# Reading a minibinder interface on a DUF2283 protein

The surface covered by this binder was a stretch of beta strands and their adjoining loops on a DUF2283 domain-containing protein from Acetobacter. It offered aliphatic side chains and a tyrosine ring, mixed with serines and charged residues.

Target sequence, possibly one domain of the protein: MTNKIEISYDPLADVLYLSIGHPERAVSHQDSSGLVWRNKIGADVPFAVTIIDFKDTWLSKRRNYLVNEIAHKLNISVSDVEENLPH

Starting binder, 63 residues in three helices: SEEEKEIRKEIKRLAALMAVGNTSKAVQELKQKLDRAVGNNEELQELYEELKRRAAERLRRLQ

This is the structural model for those sequences.
């Protein structure tokens, strides 16, 4: 069963929330690049990422890195990320 | 001012972490810092409270 990519953007905060499937209890951690990943309890593969300074940092300067990192970490295709990620 | 710009950035960072339910020590320390740094600045206080409210609403939808 393929889960849908869900995206929500908060323009006041400049934060993009991207997740696969429905919300549930999760743990989160921020990596060294500043991306915040969410894992279901006990899972090794994240199901969601929160992108702080989305337009200011990621879209303007690092979009390709972002797309590839999301695809890799969430174990989904680059084309799926590219089709869903705002421009 | 540069100090206000930095405070605004930190407010946005805290709100994003709150929105995903992060309750780490680092998040709690950031909250305490911002509670003090916003002080009596009405514009910063309004942003801070609004983003905390939006974060709480988003967290509720995750559950």
């Amino acid at each position: 069963m393929t889960n849908k990519i869900e995206i929500s953007y908060d323009p006041l905060a400049d934060v993009l929330y991207l997740s696969i499937g429905h919300p549930e209890r999760a743990v989160s951690h921020q990596d060294s690049s500043g991306l915040v990943w969410r894992n279901k309890i006990g899972a090794d593969v994240p199901f969601a990422v929160t992108i702080i300074d989305f337009k200011d940092t990621w879209l303007s300067k690092r979009r390709n890195y972002l797309v590839n990192e999301i695809a890799h970490k969430l174990n989904i295709s680059v084309s799926d990320v590219e089709e869903n990620l705002p421009h | 001012s540069e100090e206000e710009k930095e405070i605004r950035k930190e407010i946005k960072r805290l709100a994003a972490l709150m929105a995903v339910g992060n309750t780490s020590k680092a998040v709690q320390e950031l909250k305490q810092k911002l509670d003090r740094a916003v002080g009596n600045n009405e514009e910063l206080q309004e942003l801070y409270e609004e983003l905390k409210r939006r974060a709480a609403e988003r967290l509720r939808r995750l559950q």

At the start, the binder's first helix lay against the target's A13, V15, Y17, V36, R38 and I52, and the following loop reached the target's S28. The third helix ran past the target's L12, D10, S8 and Y17. All structures and binding effects described here were predicted by computation, and none was measured. Each design was made from the running best, initially the starting binder.

## 1. R54D and R58E

Both mutations reversed a charge on the third helix. R54 had formed a salt bridge with the target's D10 and touched its L12, while R58 had hydrogen-bonded to the target's S8 and leaned on its Y17. Here the pair lowered predicted binding and was dropped.

No reliable bound arrangement emerged. Repulsion between the new aspartate and the target's D10 was plausible, but the two mutations could not be judged separately.

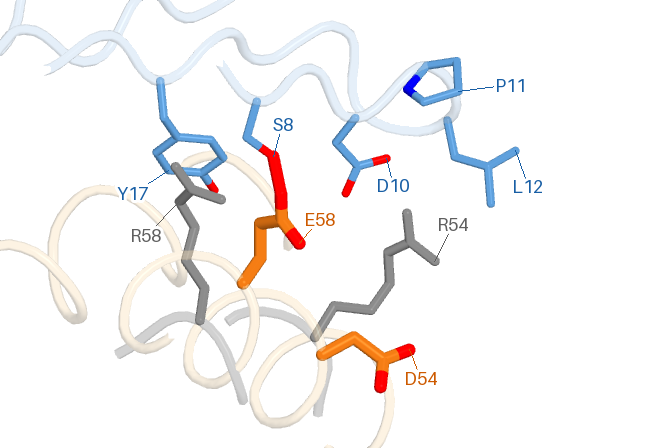
R54D and R58E, with old side chains in gray, new ones in orange and the target's S8, D10, L12 and Y17 in blue. In every panel, a dashed line is a polar contact in that particular model; the text counts only contacts that most of the models share.

## 2. L47V

L47, on the third helix, had rested against L12 in a target loop. Set against the running best, the L47V variant was predicted to be the inferior binder and was discarded.

Its position on the target was uncertain. Valine is shorter than leucine and less comfortable in a helix, so either lost reach or a less stable helix may have been responsible.

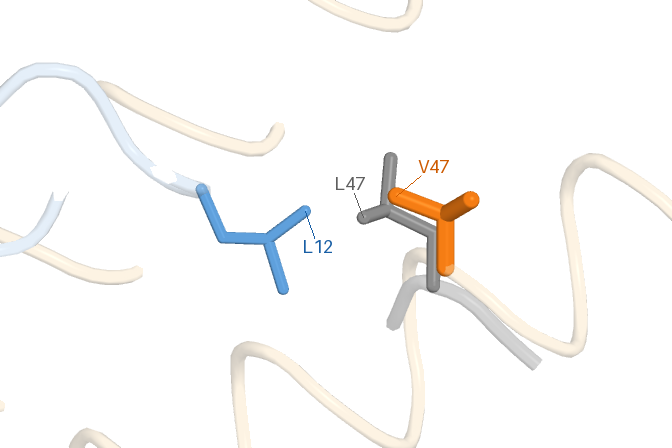
L47V beside the target's L12.

## 3. A16E, V20A and R58L

On the first helix, A16 had touched the target's V15 and I52, and V20 its Y17 and R38. R58 had contacted the target's S8 and Y17. With A16E, V20A and R58L in place, the binder was predicted to underperform the running best by a wide margin, and the set was dropped.

No dependable complex was obtained. Burying a glutamate against hydrophobic side chains is usually costly, which made A16E a suspect, though the other mutations may have contributed.

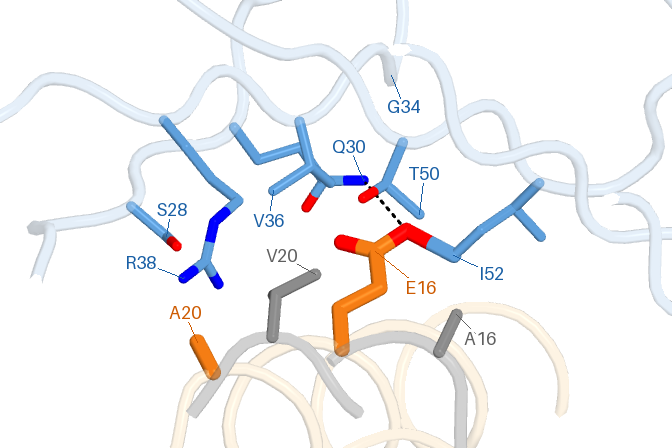
A16E and V20A with the target's V36, R38, T50 and I52.

## 4. K5A and N22I

K5, on the first helix, had no lasting target contact, while the loop residue N22 had hydrogen-bonded to the target's S28. For the binder carrying K5A and N22I, computed association was favored, and it became the running best.

A5 stayed clear of the target, and I22 settled against the target's S28 and V36. Nearby, the binder's L17 moved from target V36 to I52, its V20 gained a backbone hydrogen bond to target S28, and its L62 left target P23. Extending the hydrophobic contact into the loop probably helped, although N22I was never tested alone.

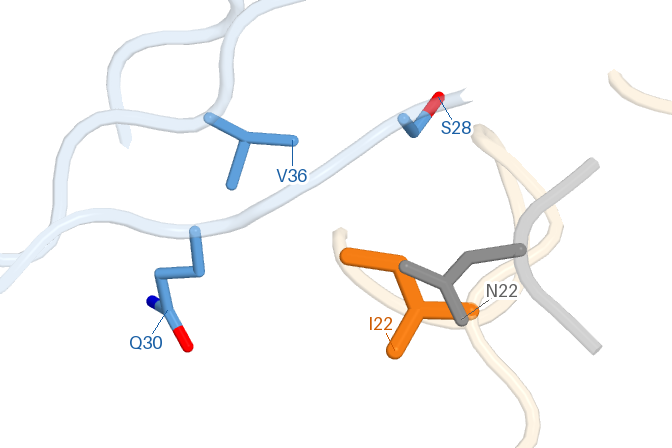
N22I with the target's S28, Q30 and V36.

## 5. L47F

An aromatic ring replaced the third-helix leucine that touched the target's L12. Relative to the running best, L47F made the modelled interaction neither clearly stronger nor weaker, so leucine stayed.

F47 met the same target leucine, while the binder's L62 lost contact with the target's R38. Together with L47V, this suggested that the position accepted a larger hydrophobic side chain more readily than a smaller one.

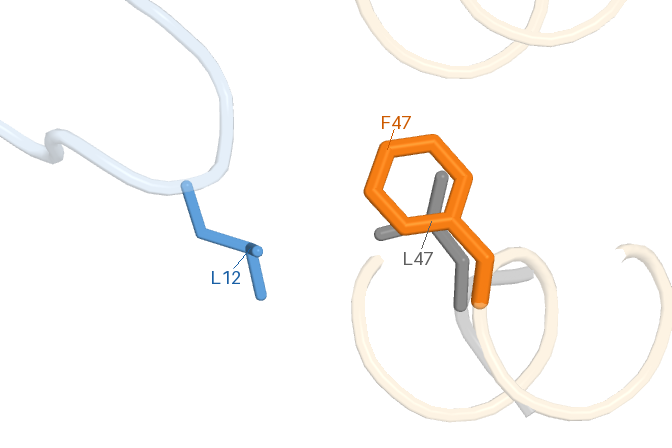
L47F beside the target's L12.

## 6. A16T, R61K and L62M

A16 had faced the target's V15 and I52. Near the end of the third helix, R61 had no regular partner and L62 had touched the target's R38. Here the three mutations raised predicted binding and were carried forward.

T16 and M62 kept those partners, and K61 grazed the target's P23. The binder's K9 also reached target D53, and its V20 reached target V36. Threonine may have filled the space better than alanine without introducing a charge, but the gain belonged to the group.

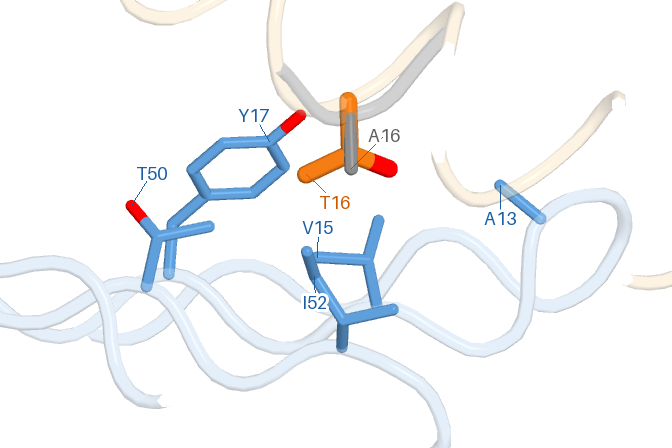
A16T among the target's A13, V15, Y17, T50 and I52.

## 7. R54M

R54 had paired with the target's D10 while lying against its L12, and methionine offered a long side chain without the charge. Compared with the running best, the R54M variant showed far inferior computed binding and was rejected.

M54 held no persistent contact. The binder's K9, V20 and L47 also lost packing against the target's D53, S28 and L12, respectively, although its K12 picked up target L12. This single mutation suggested that the salt bridge helped seat the wider interface.

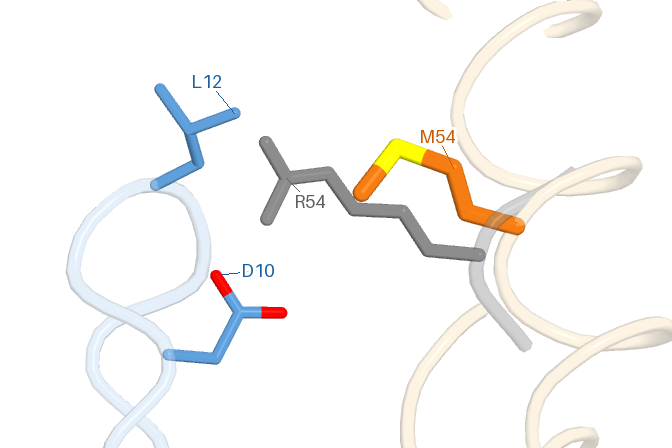
R54M with the target's D10 and L12.

## 8. R58Q

R58 had hydrogen-bonded to the target's S8 and rested on its Y17. With R58Q in place, the binder was predicted to outbind the running best, and it took over that role.

Q58 preserved both interactions, while the binder's K9 lost touch with target D53. A neutral amide could evidently serve the serine hydroxyl. Its shorter chain may have been easier to hold in place, but the contacts alone did not explain the gain.

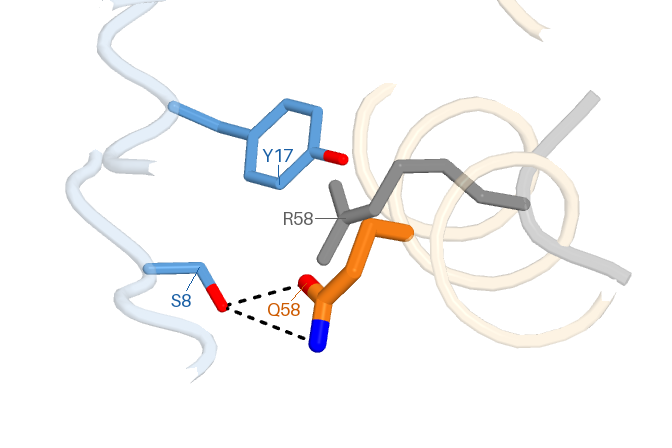
R58Q with the target's S8 and Y17.

## 9. E43G

E43 sat early in the third helix, without a stable target contact. For the binder carrying E43G, modelled association was disfavored relative to the running best, so glutamate was retained.

G43 made no lasting contact either. Glycine allows the backbone more freedom and tends to destabilize helices, so it may have loosened the helix that presented the binder's R54 and Q58.

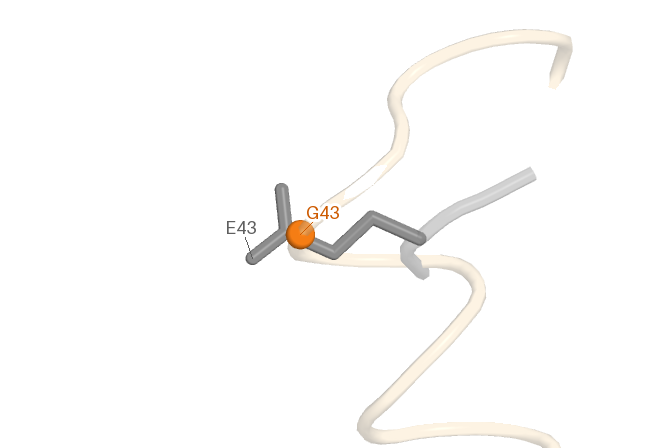
E43G, with no target residue near enough to draw.

## 10. A26G

A26 lay in the second helix and had no consistent partner on the target. Relative to the running best, A26G made the predicted interaction stronger, and it was kept.

G26 also stayed off the interface, leaving the gain unexplained by contacts. A small adjustment in how the helices fitted together was possible. Glycine's usual cost in a helix was thus an incomplete guide.

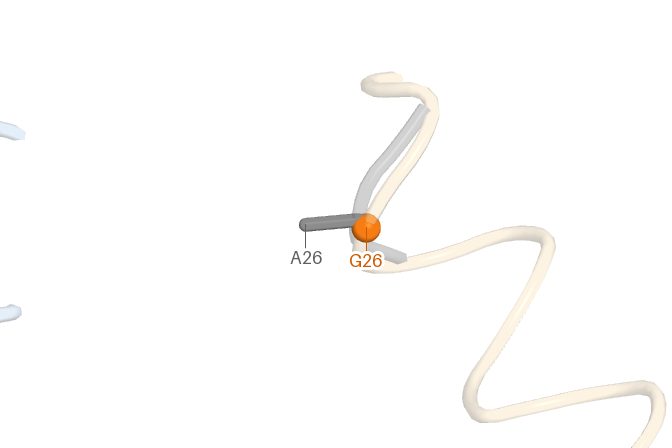
A26G, with no target residue in drawing range.

## 11. V20A, N41S and E43G

V20 had made a backbone hydrogen bond to the target's S28, whereas the loop residue N41 and nearby E43 had no steady partners. Here the three mutations sharply lowered predicted binding and were abandoned.

A20 kept the hydrogen bond, but the binder shifted on the target. Its R13, T16 and L51 lost contact with the target's D53, I52 and L12, respectively. E43G had been unfavorable alone and probably contributed, though it need not have caused the whole loss.

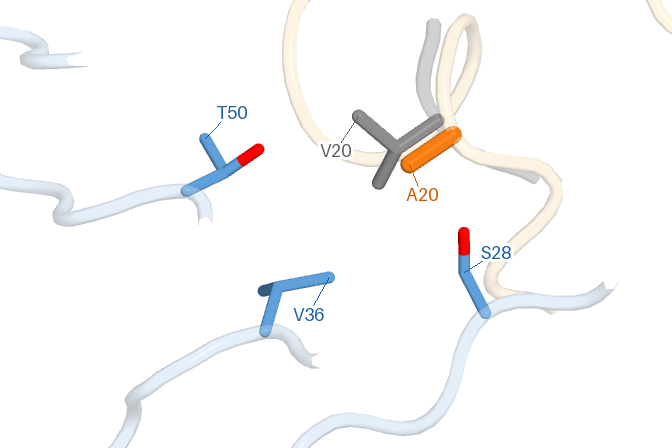
V20A with the target's S28, V36 and T50.

## 12. V20A, E46A and L47F

V20 again began with its backbone hydrogen bond to the target's S28. On the third helix, neither E46 nor, by this stage, L47 touched the target consistently. Set against the running best, this variant was computed to bind better, and all three mutations were adopted.

A20 only brushed the target's S28, while F47 lay against its L12. The ring may have restored a contact that leucine no longer held, which would fit its neutral effect when leucine still made that contact. However, no single mutation could be credited.

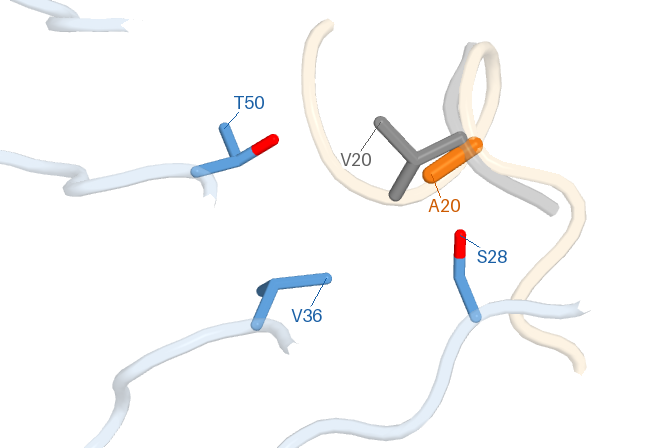
V20A near the target's S28, V36 and T50.

## 13. E2R

E2, at the beginning of the first helix, had no sustained target contact. With E2R in place, the binder was predicted to roughly match the running best, which was left unchanged.

R2 found no partner either. This end of the helix was probably exposed enough to accommodate either charge.

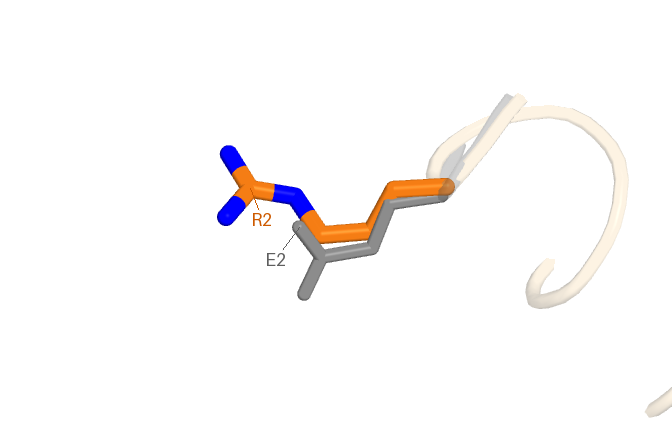
E2R, with no target residue close enough to show.

## 14. M18Q, L44F and E49A

M18 on the first helix and L44 and E49 on the third all lacked regular target contacts. For the binder carrying these three mutations, computed association was on par with the running best, and they were not kept.

The replacements also stayed out of the interface. Either each mattered little or their effects cancelled.

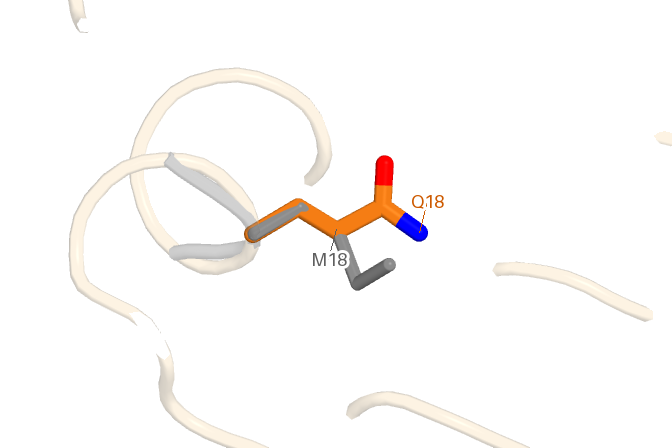
M18Q, with no target residue near enough to appear.

## 15. E6R

The binder's E6, on the first helix, had no persistent contact with the target. Relative to the running best, E6R made the predicted interaction much weaker, and it was rejected.

The binder could no longer be placed with confidence, and the earlier contacts offered no explanation. An arginine one turn from the binder's K9 might have disturbed the helix's charge balance, but that remained speculation.

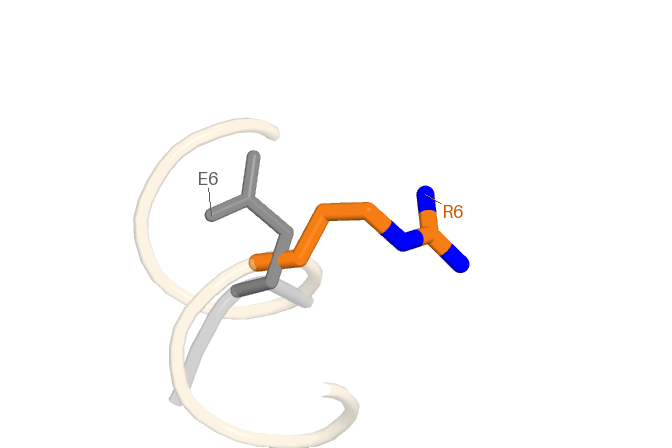
The binder's E6R, with no target residue within drawing distance.

## 16. Q58Y and M62I

Q58 had hydrogen-bonded to the target's S8 and touched its Y17, while M62 now lay across the target's E6, I7, S8 and Y17. Here Q58Y and M62I kept predicted binding about steady, and the running best stood.

Y58 spread over the target's S8, Y9, D10 and Y17 and hydrogen-bonded to the backbone of target Y9. I62 touched only the target's S19. Broader contact at one position may have offset narrower contact at the other.

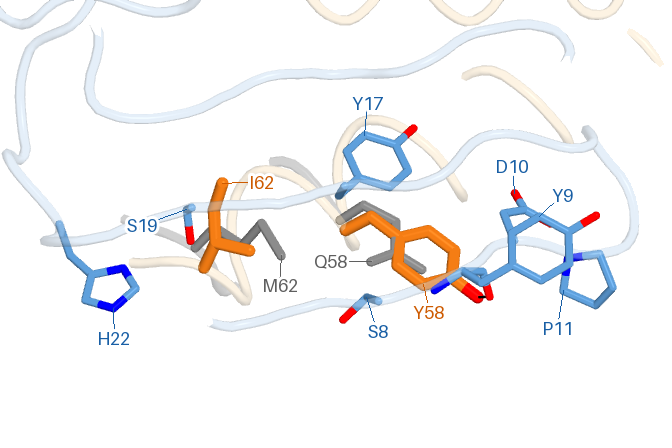
Q58Y and M62I with the target's S8, Y9, D10, Y17 and S19.

## 17. R54M, Q58V and M62F

Along the third helix, R54 had paired with target D10, Q58 had hydrogen-bonded to target S8, and M62 had covered the target's E6, I7, S8 and Y17. Against the running best, this variant's computed binding was far inferior, and it was discarded.

M54 touched target L12 and V58 touched target Y17, but the salt bridge and hydrogen bond were gone. F62 reached the target's E6, S8, Y17, S19 and H22. That packing apparently could not replace the polar interactions, consistent with the large loss from R54M alone.

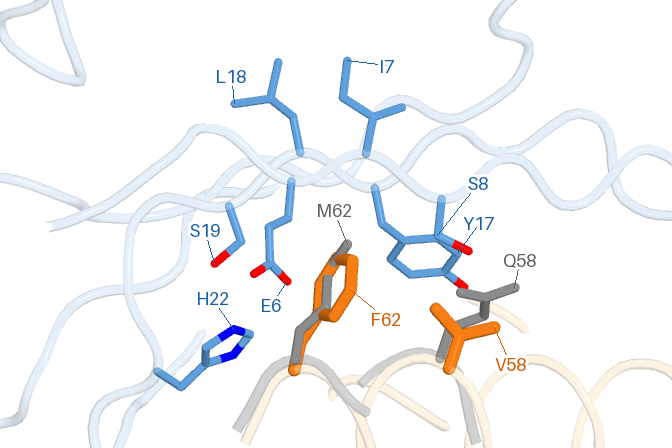
Q58V and M62F with the target's E6, S8, Y17, S19 and H22.

## The overall best design

Design 12 finished as the best, with predicted binding far better than the start and a confidently modelled interface. It carried K5A, A16T, V20A, N22I, A26G, E46A, L47F, R58Q, R61K and L62M.

Final sequence: SEEEAEIRKEIKRLATLMAAGITSKGVQELKQKLDRAVGNNEELQAFYEELKRRAAEQLRKMQ

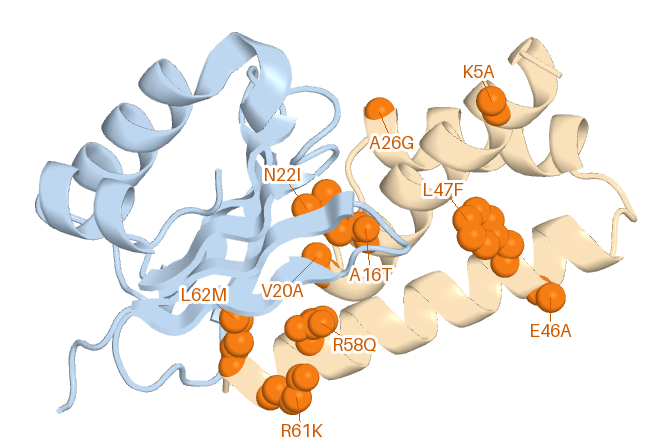
The final complex, with the target in pale blue, the binder in pale orange and side chains that differ from the start as orange spheres.

## What this target wanted from a binder

The predictions favored polar anchors set within hydrophobic packing. The clearest was arginine at binder position 54, paired with the target's D10. At position 58, glutamine was preferred to arginine against the target's S8 and Y17. Around these, large hydrophobic side chains covered the target: F47 and L51 at its L12, L59 at its Y17 and R38, and M62 along its strand from E6 to S8.

On the first helix and following loop, the favored designs placed uncharged T16, L17 and I22 over the target's V15, I52 and V36, although T16 and I22 each arrived with other mutations. The binder's K9 and R13 formed salt bridges with the target's D56 and D53, respectively, suggesting a use for positive charge there, though neither was mutated.

The predictions argued against replacing R54, shortening position 47 to valine, or introducing glycine at 43 or arginine at 6, even though those last two positions made no steady target contact. Glutamate at binder position 16 or 58 also looked unfavorable, on the weaker evidence of combined mutations.